Edits to a helical minibinder against FlaF

Target, the flagellar biosynthesis regulator FlaF from Thiobacillus sp.: MSAQNSTGQARHRVHPYEGMISEVAQLDNIAIRLLKVQQQWNDPNRVSQLADVLAASREVWHGIQTALAENALAVPLEVQHNLLILSVYADGKISACEAEPSTEGVGSLAALTRTLAGSLKEWRVAA

Starting binder: MSIIEKFKEERKKKKEEFLEDKEYASEEQKKVWKKLYDLAEEILKDMTEEEQEELFKAYLELA

Modelled complex:
């Protein structure tokens, strides 16, 4: 859900909020969906739901990697360095979950995703 | 010194620079950065040397 955009709230803080708004919302959505799949592991639809959320997760994390490579994120370089490390790990974890789905692997990916989304939300508020 | 040791030293240097530089971030932003730094450190412990070497090359390309 992107119905609420922070652009109208801050006249001179456009870059930090706008540069990360889409990523934070997508990470939040992905984390919720991953946790739901983990909580409903025996659901008959688990295989398709997991495949859908892993594909969406890869798109979000790939977008972050692309933005890092293009220097398109409006955050300090030290934050970009840590995002790079997290993004490489997320890519590997996604691949592992695709190859051998497990509640442990899905839970780890969800925790990573939720922590990043929460940290970026805190970053925007603290700016 | 090995590539991995250079990577660890560079991360330590950037940590010190970020925490001491008030122009880059507020105290609240430093708390958020530290949470991300600590998570990244845990992740690095789980990476192989080959993975860390490839990561360091990409790390150096960030401006």
């Amino acid at each position: 859900m992107s119905a609420q955009n922070s652009t109208g709230q801050a006249r001179h803080r456009v870059h930090p909020y706008e540069g990360m708004i889409s990523e934070v919302a997508q990470l939040d959505n992905i984390a919720i969906r991953l946790l739901k799949v983990q909580q409903q592991w025996n659901d008959p639809n688990r295989v398709s739901q997991l495949a859908d959320v892993l594909a969406a997760s890869r798109e979000v994390w790939h977008g972050i990697q692309t933005a890092l490579a293009e220097n398109a994120l409006a955050v300090p370089l030290e934050v970009q360095h840590n995002l790079l490390i997290l993004s490489v790990y997320a890519d590997g974890k996604i691949s592992a979950c695709e190859a051998e789905p497990s509640t442990e692997g899905v839970g780890s990916l969800a925790a990573l995703t939720r922590t990043l989304a929460g940290s970026l939300k805190e970053w925007r508020v603290a700016a | 010194m090995s590539i991995i040791e250079k990577f660890k030293e560079e991360r330590k240097k950037k940590k010190e620079e970020f925490l001491e530089d008030k122009e880059y971030a507020s105290e609240e932003q430093k708390k958020v950065w530290k949470k991300l730094y600590d998570l990244a450190e845990e992740i690095l412990k789980d990476m192989t040397e080959e993975e860390q070497e490839e990561l360091f090359k990409a790390y150096l390309e960030l401006a």

The site is a helical surface formed mainly by two stretches of the target. One presents the nonpolar L84, I85, L86, V88 and Y89 beside the polar E78, Q80, H81 and N82, and the other runs from T115 through S119 and E122 to W123. The 63-residue binder lays its second helix across both, with its first and third helices adding contacts. Every residue numbered above 63 here belongs to the target.

All the structures and binding outcomes below come from computation, and none has been measured. Each design is built on the baseline, meaning the best design up to that point, and compared with it.

Design 1. The edits are F7→L and V32→I. In helix 1, F7 only grazes target I85, while V32 in helix 2 rests against S119, E122 and W123. This variant is predicted to bind less tightly than the baseline. I32 keeps the same three partners, but L7 has no lasting contact, and binder L39 loses target T115. Leucine may lack the reach of the phenyl ring, though the pairing leaves the cause open. Neither edit is kept.

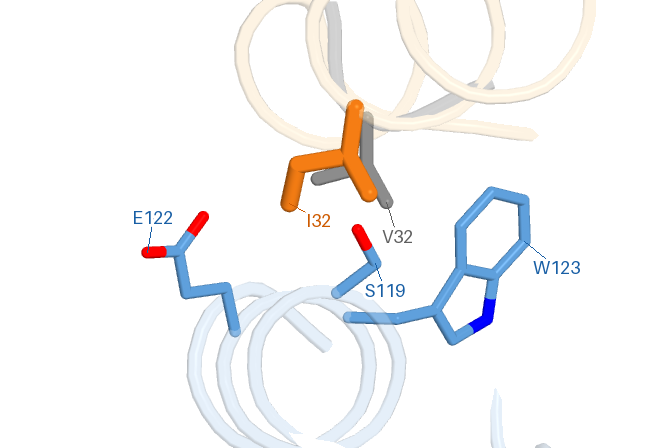
V32→I beside target S119, E122 and W123, with the old side chain in gray, the new one in orange and target residues in blue. Each close-up shows one of several predicted models, with close polar atoms joined by dashes; the discussion ignores those that don't recur across predictions.

Design 2. Here the edits are L44→S and L62→S. L44 in helix 2 sits on target I85, and L62, in the tail after helix 3, lies against Q80. With these two serines, the binder is expected to bind less tightly. S44 hardly reaches I85, S62 only brushes L68, and binder I43 also comes off I85. A small polar side chain probably covers too little surface to stand in for leucine at one or both places. The baseline stands.

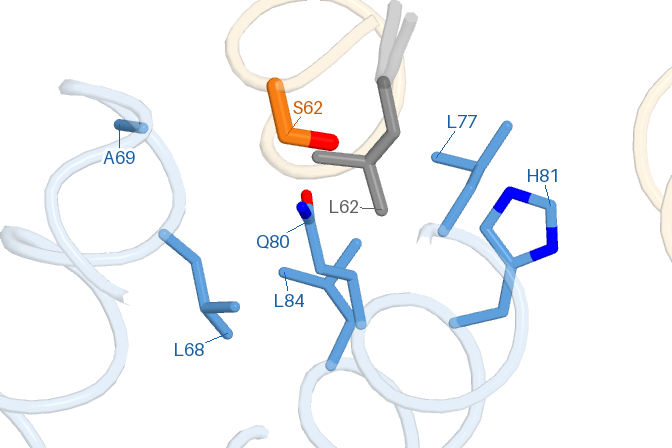
L62→S near target L68, L77, Q80, H81 and L84.

Design 3. A58→F and Y59→L alter neighbors in helix 3, where A58 touches target L84 and Y59 leans on H81. Predicted affinity goes down. F58 meets V88 and L59 meets L84 and I85, so both original contacts are gone. Binder L36 picks up L83, but R11 and I43 lose I85, and M47 loses V88. The new nonpolar contacts seem to come at the expense of the surrounding fit, and both edits are dropped.

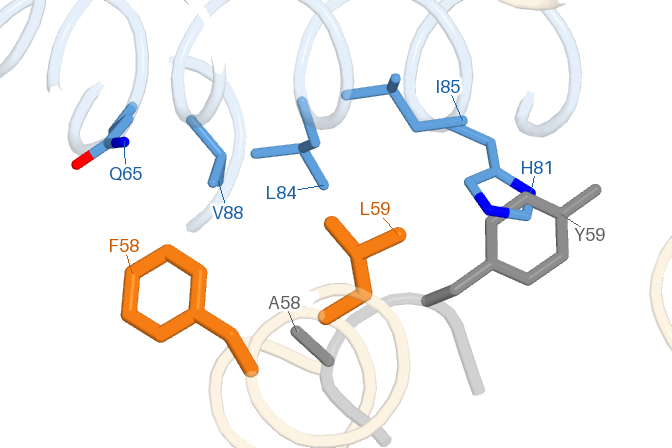
Y59→L and A58→F with target H81, L84, I85 and V88.

Design 4. This one combines D46→A, at the end of helix 2, with L62→A. D46 makes only a glancing contact with target Y89, and L62 rests on Q80. Relative to the baseline, the pair lowers predicted affinity. No reliable bound arrangement emerges, so there are no new contacts to read. Shortening L62 is a plausible cause, as in design 2, but removing the aspartate could matter too. The starting binder remains the baseline.

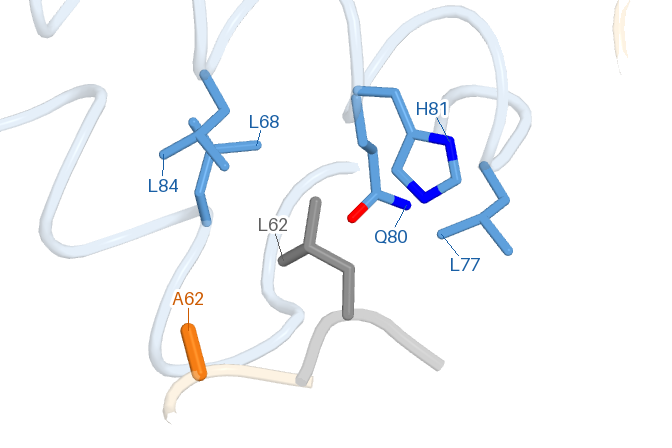
L62→A, with the variant laid onto the earlier design's pose near target L77, Q80, H81 and L84.

Design 5. L36→A and L39→M fall in the middle of helix 2. L36 touches target S119, and L39 bridges L86 and T115. Introduce both and you get a large decline in predicted binding. The binder can no longer be placed on the target with any certainty. Alanine removes most of a leucine's bulk and methionine is more flexible, so the pair may loosen the packing between the two target stretches. Both leucines stay.

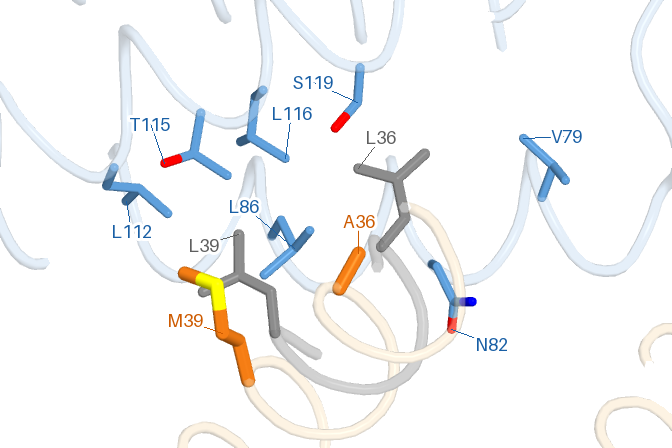
L39→M and L36→A among target N82, L86, T115, L116 and S119.

Design 6. Next come Y24→F and I43→D. Y24, in the loop before helix 2, skims target P76 and E78, while I43 in helix 2 lies against I85, L86 and Y89. This variant is predicted to bind far less tightly than the baseline. Its position on the target is unresolved. The likelier culprit is D43, since burying a carboxylate among nonpolar groups costs it the water around it, although the loss of the Y24 hydroxyl is not tested separately. Neither edit goes forward.

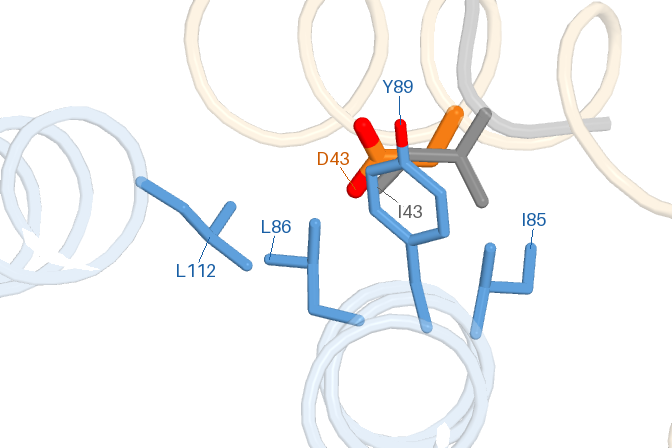
I43→D facing target I85, L86, Y89 and L112.

Design 7. The edits are W33→E and L62→Y. W33 in helix 2 covers target E78 and V79, and L62 contacts Q80. With this pair, the binder is expected to bind much less tightly. Again there is no trustworthy model of the complex. E33 would put a negative charge beside E78 while removing nonpolar cover, and a rigid tyrosine may fit poorly at 62. Either could be responsible, and the baseline is unchanged.

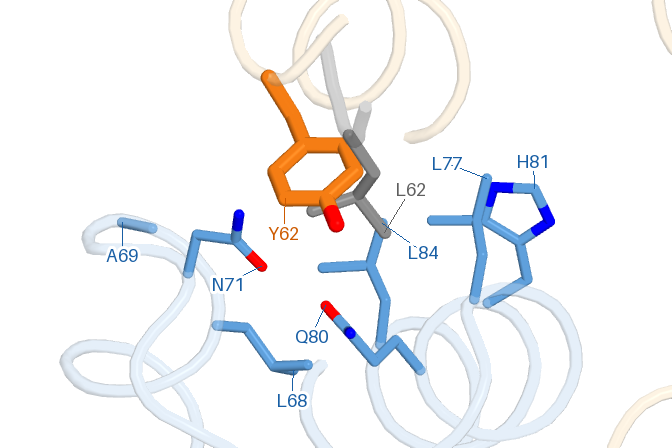
L62→Y, with the variant laid onto the earlier design's pose near target L68, L77, Q80, H81 and L84.

Design 8. V32→I returns, this time with I43→A. V32 touches target S119, E122 and W123, and I43 touches I85, L86 and Y89. Predicted affinity goes up. I32 has the same partners as valine, and A43 retains only Y89. Nearby, binder A40 gains L86, and D46 now lies against Y89 and hydrogen bonds to it, though L39 loses T115. A small, uncharged residue at 43 may let this end of the helix settle closer. V32→I also appears in design 1, so it is no guarantee of a gain. Both edits enter the baseline.

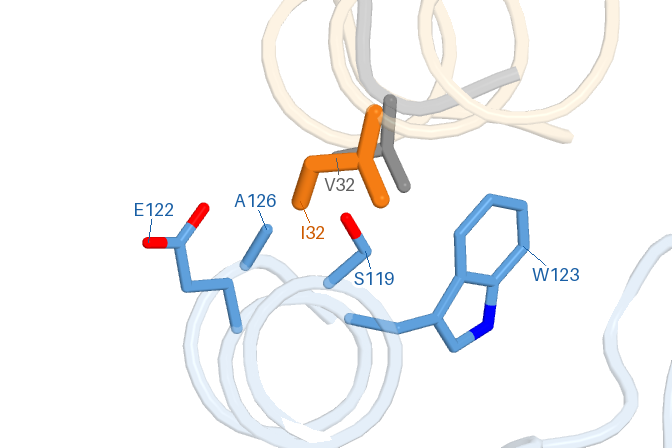
V32→I next to target S119, E122, W123 and A126.

Design 9. Back in helix 3, the edits are A58→K and Y59→N. A58 contacts target L84, and Y59 now contacts both H81 and I85. Set against the baseline, the pair sharply lowers predicted affinity. K58 still touches L84, and N59 holds H81 but not I85. That small difference in contacts does not explain so large a drop. The baseline remains design 8.

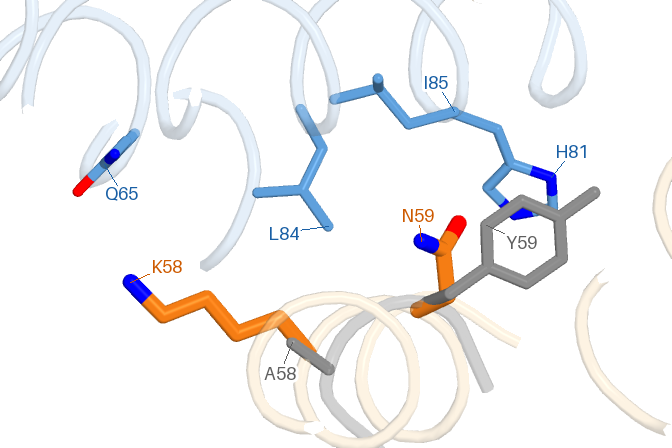
Y59→N and A58→K with target H81, L84 and I85.

Design 10. This design pairs K12→R with L62→M. K12 in helix 1 has no persistent target contact, whereas L62 in this baseline nestles among L68, Q80, H81 and L84. Introduce the two and you get essentially no shift in predicted binding. R12 also stays clear of the target, and M62 trades L68 for L77 while keeping the rest. Methionine is nonpolar and close to leucine in size, which probably lets it do the same job. With no gain, neither edit is kept.

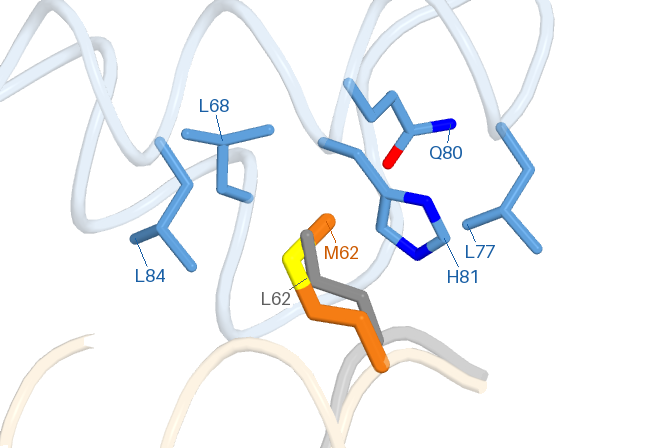
L62→M among target L68, L77, Q80, H81 and L84.

Design 11. W33→I and K35→Y are both in helix 2. W33 contacts target E78, V79 and W123 and hydrogen bonds to the E78 backbone, and K35 forms a salt bridge with E122. This variant is predicted to bind more tightly than the baseline. I33 keeps E78 and W123, Y35 lies on T115, and binder Y37 gains N82, while L36 loses S119. The hydrogen bond and salt bridge both go, so neither appears essential. Exposed salt bridges often contribute little, and nonpolar packing may more than replace them here, though the credit can't be divided. Both edits are carried forward.

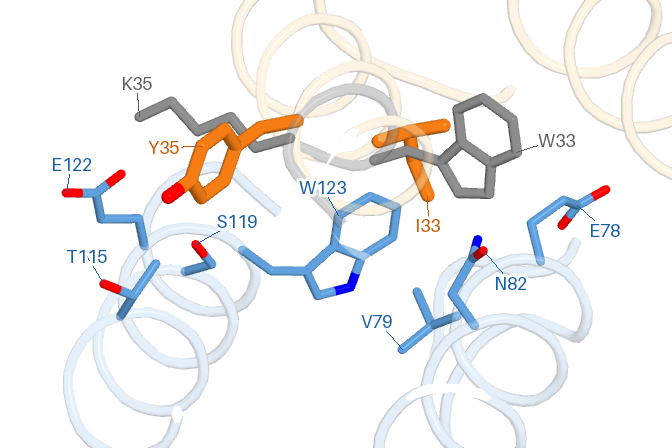
W33→I and K35→Y with target E78, V79, T115, E122 and W123.

Design 12. F18→L is combined with Y59→N. F18 in helix 1 touches target E78 and W123, and Y59 rests on H81 and hydrogen bonds to it. With these edits, the binder is expected to bind more tightly. L18 keeps E78, and N59 stays on H81, making a hydrogen bond through its own backbone. Binder Y24 now packs and hydrogen bonds with E78, and Y35 gains S119, while A58 loses L84. The smaller L18 may make room for Y24. Given design 9, the effect of Y59→N seems to depend on its company. This becomes the baseline.

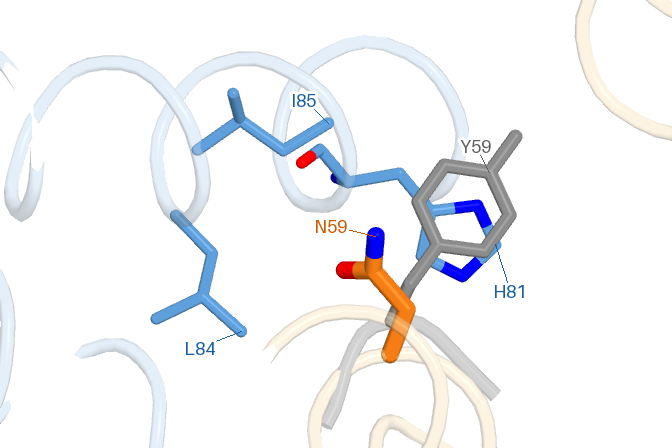
Y59→N beside target H81, L84 and I85.

Design 13. The edits are A25→S, at a loop position with no regular target contact, and Y37→F, at a helix 2 position touching target N82. Predicted affinity goes down steeply. S25 remains off the target and F37 still touches N82, but the binder shifts as a whole. Y24 loses its packing with E78, Y35 loses S119, and L39 loses L116. The tyrosine hydroxyl or the loop's shape may help position the binder, but the edited residues' own contacts don't account for the result. Both edits are discarded.

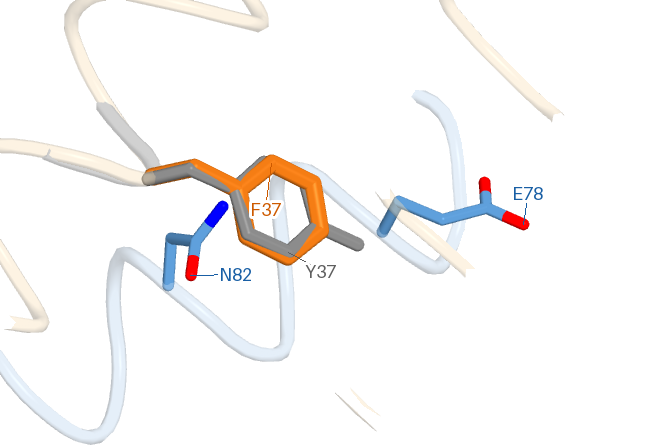
Y37→F near target E78 and N82.

Design 14. F7→V and L62→A sit near opposite ends of the chain. F7 now rests on target I85, and L62 on Q80, H81 and L84. Compared with the baseline, the pair greatly lowers predicted affinity. Neither new residue holds a contact, and binder N59 loses its packing against H81. Together with designs 1, 2 and 4, this suggests that one or both positions need a longer side chain to reach the target. F7 and L62 stay.

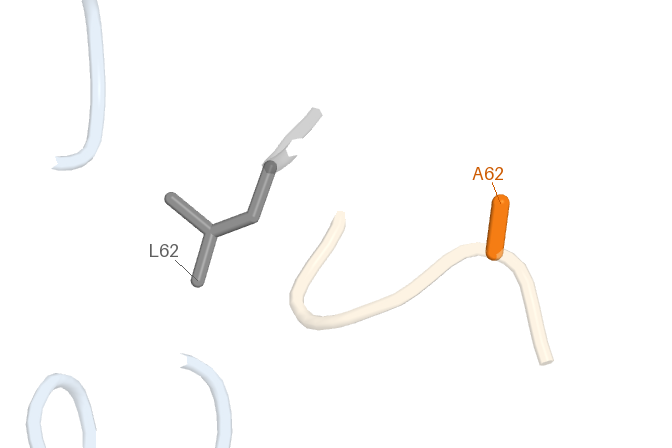
L62→A, with the old binder laid onto the new pose and no target residue close enough to draw.

Design 15. A58→K is now paired with L62→M. A58 just grazes target L84, and L62 contacts Q80, H81 and L84. Introduce both and you get about the same predicted binding. K58 lies against L84, presumably using its hydrocarbon stem, while M62 keeps Q80 and H81 but lets go of L84. Lysine at 58 is therefore tolerated here, and neither edit of design 9 is harmful in every setting. The baseline is still design 12.

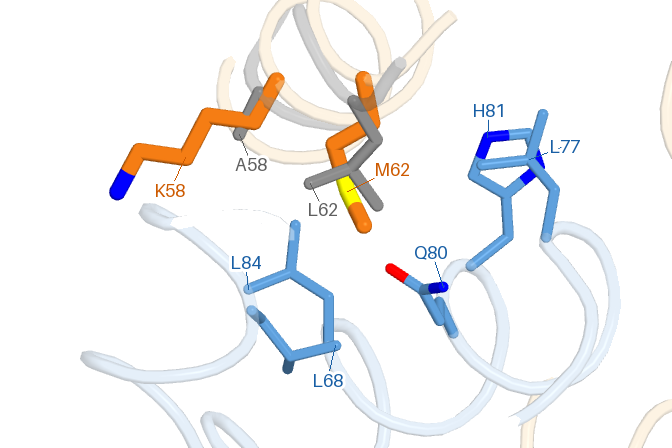
L62→M and A58→K with target Q80, H81 and L84.

Design 16. R11→E and L18→E are both in helix 1. R11 hydrogen bonds to target N82 and lies across I85, and L18 touches E78. This variant is predicted to bind far less tightly than the baseline. Neither glutamate stays in contact. Binder Y24, Y37 and L39 lose their packing with E78, N82 and L116 respectively, although L36 regains S119 and A58 regains L84. Glutamate lacks arginine's reach and hydrogen bond donors, and the added negative charge probably repels E78. Neither edit is kept.

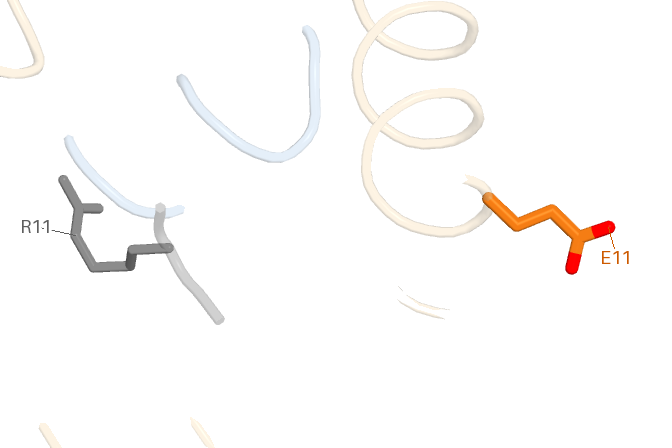
R11→E, with the old binder laid onto the new pose and no target residue near enough to show.

Design 17. L36→F and A40→V lie one turn apart in helix 2. L36 touches target N82, and A40 touches N82, I85 and L86. With both edits, the binder is expected to bind much less tightly. F36 reaches V79, L86, L116, S119 and L120, and V40 keeps alanine's partners. Binder K14 gains a salt bridge with E78 and N59 a hydrogen bond to the H81 backbone, but R11 and L44 lose I85, and Y24 loses its packing with E78. Extra bulk at the center may pry the flanking contacts apart, despite all that F36 touches. The baseline holds.

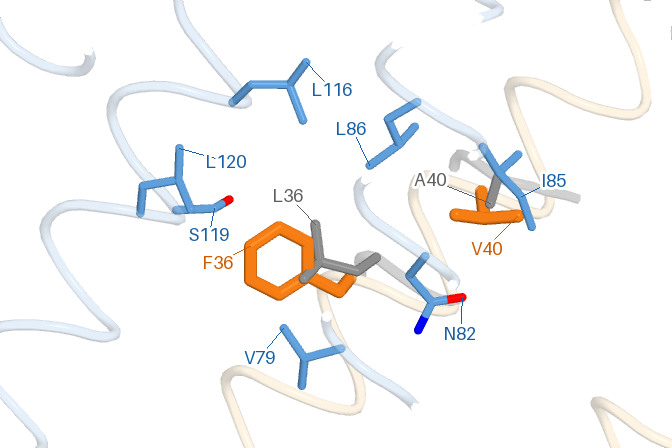
L36→F and A40→V among target V79, N82, I85, L86, L116, S119 and L120.

The best overall is design 12, which carries F18→L, V32→I, W33→I, K35→Y, I43→A and Y59→N. It is predicted to bind far better than the starting binder, and its interface is modelled with confidence.

Final binder: MSIIEKFKEERKKKKEELLEDKEYASEEQKKIIKYLYDLAEEALKDMTEEEQEELFKANLELA

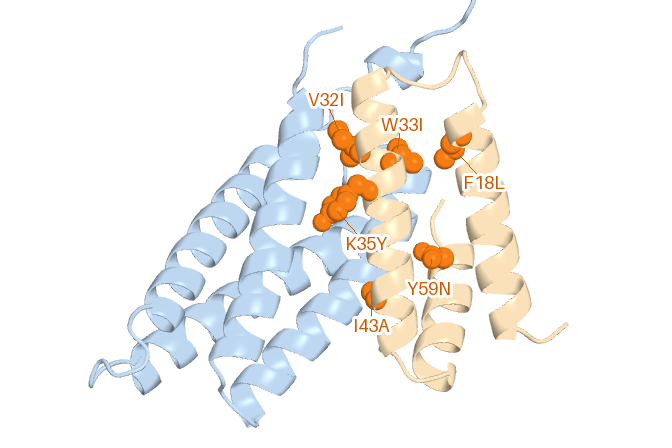
The final complex, with the target in pale blue, the binder in pale orange and the side chains that differ from the start as orange spheres.

So what does this target want? The edits all come in pairs, so preferences at single positions are inferences. The predictions favor a closely fitted helix 2, with leucines at 36 and 39 against target N82, L86, L112 and L116, and small alanines at 40 and 43 against I85, L86 and Y89. Binder F7, L44, M47 and L55 supply nonpolar cover around target I85 and V88. Position 62 appears to need leucine or methionine beside Q80 and H81.

Toward the other end, the predictions favor isoleucines at 32 and 33, facing target W123 and V79 respectively, Y35 over T115 and S119, L18 beside E78, and Y37 beside N82. Hydrogen bonds complete the modelled interface, joining binder R11 to N82, Y24 to E78, D46 to Y89 and the backbone of N59 to H81.

The predictions argue against acidic residues at binder positions 11, 18, 33 and 43, shorter side chains at 7, 44 and 62, a marked size change at 36, and added bulk at 40. They reward side chains sized to let their neighbors reach the target more than they reward piling contacts onto any one residue.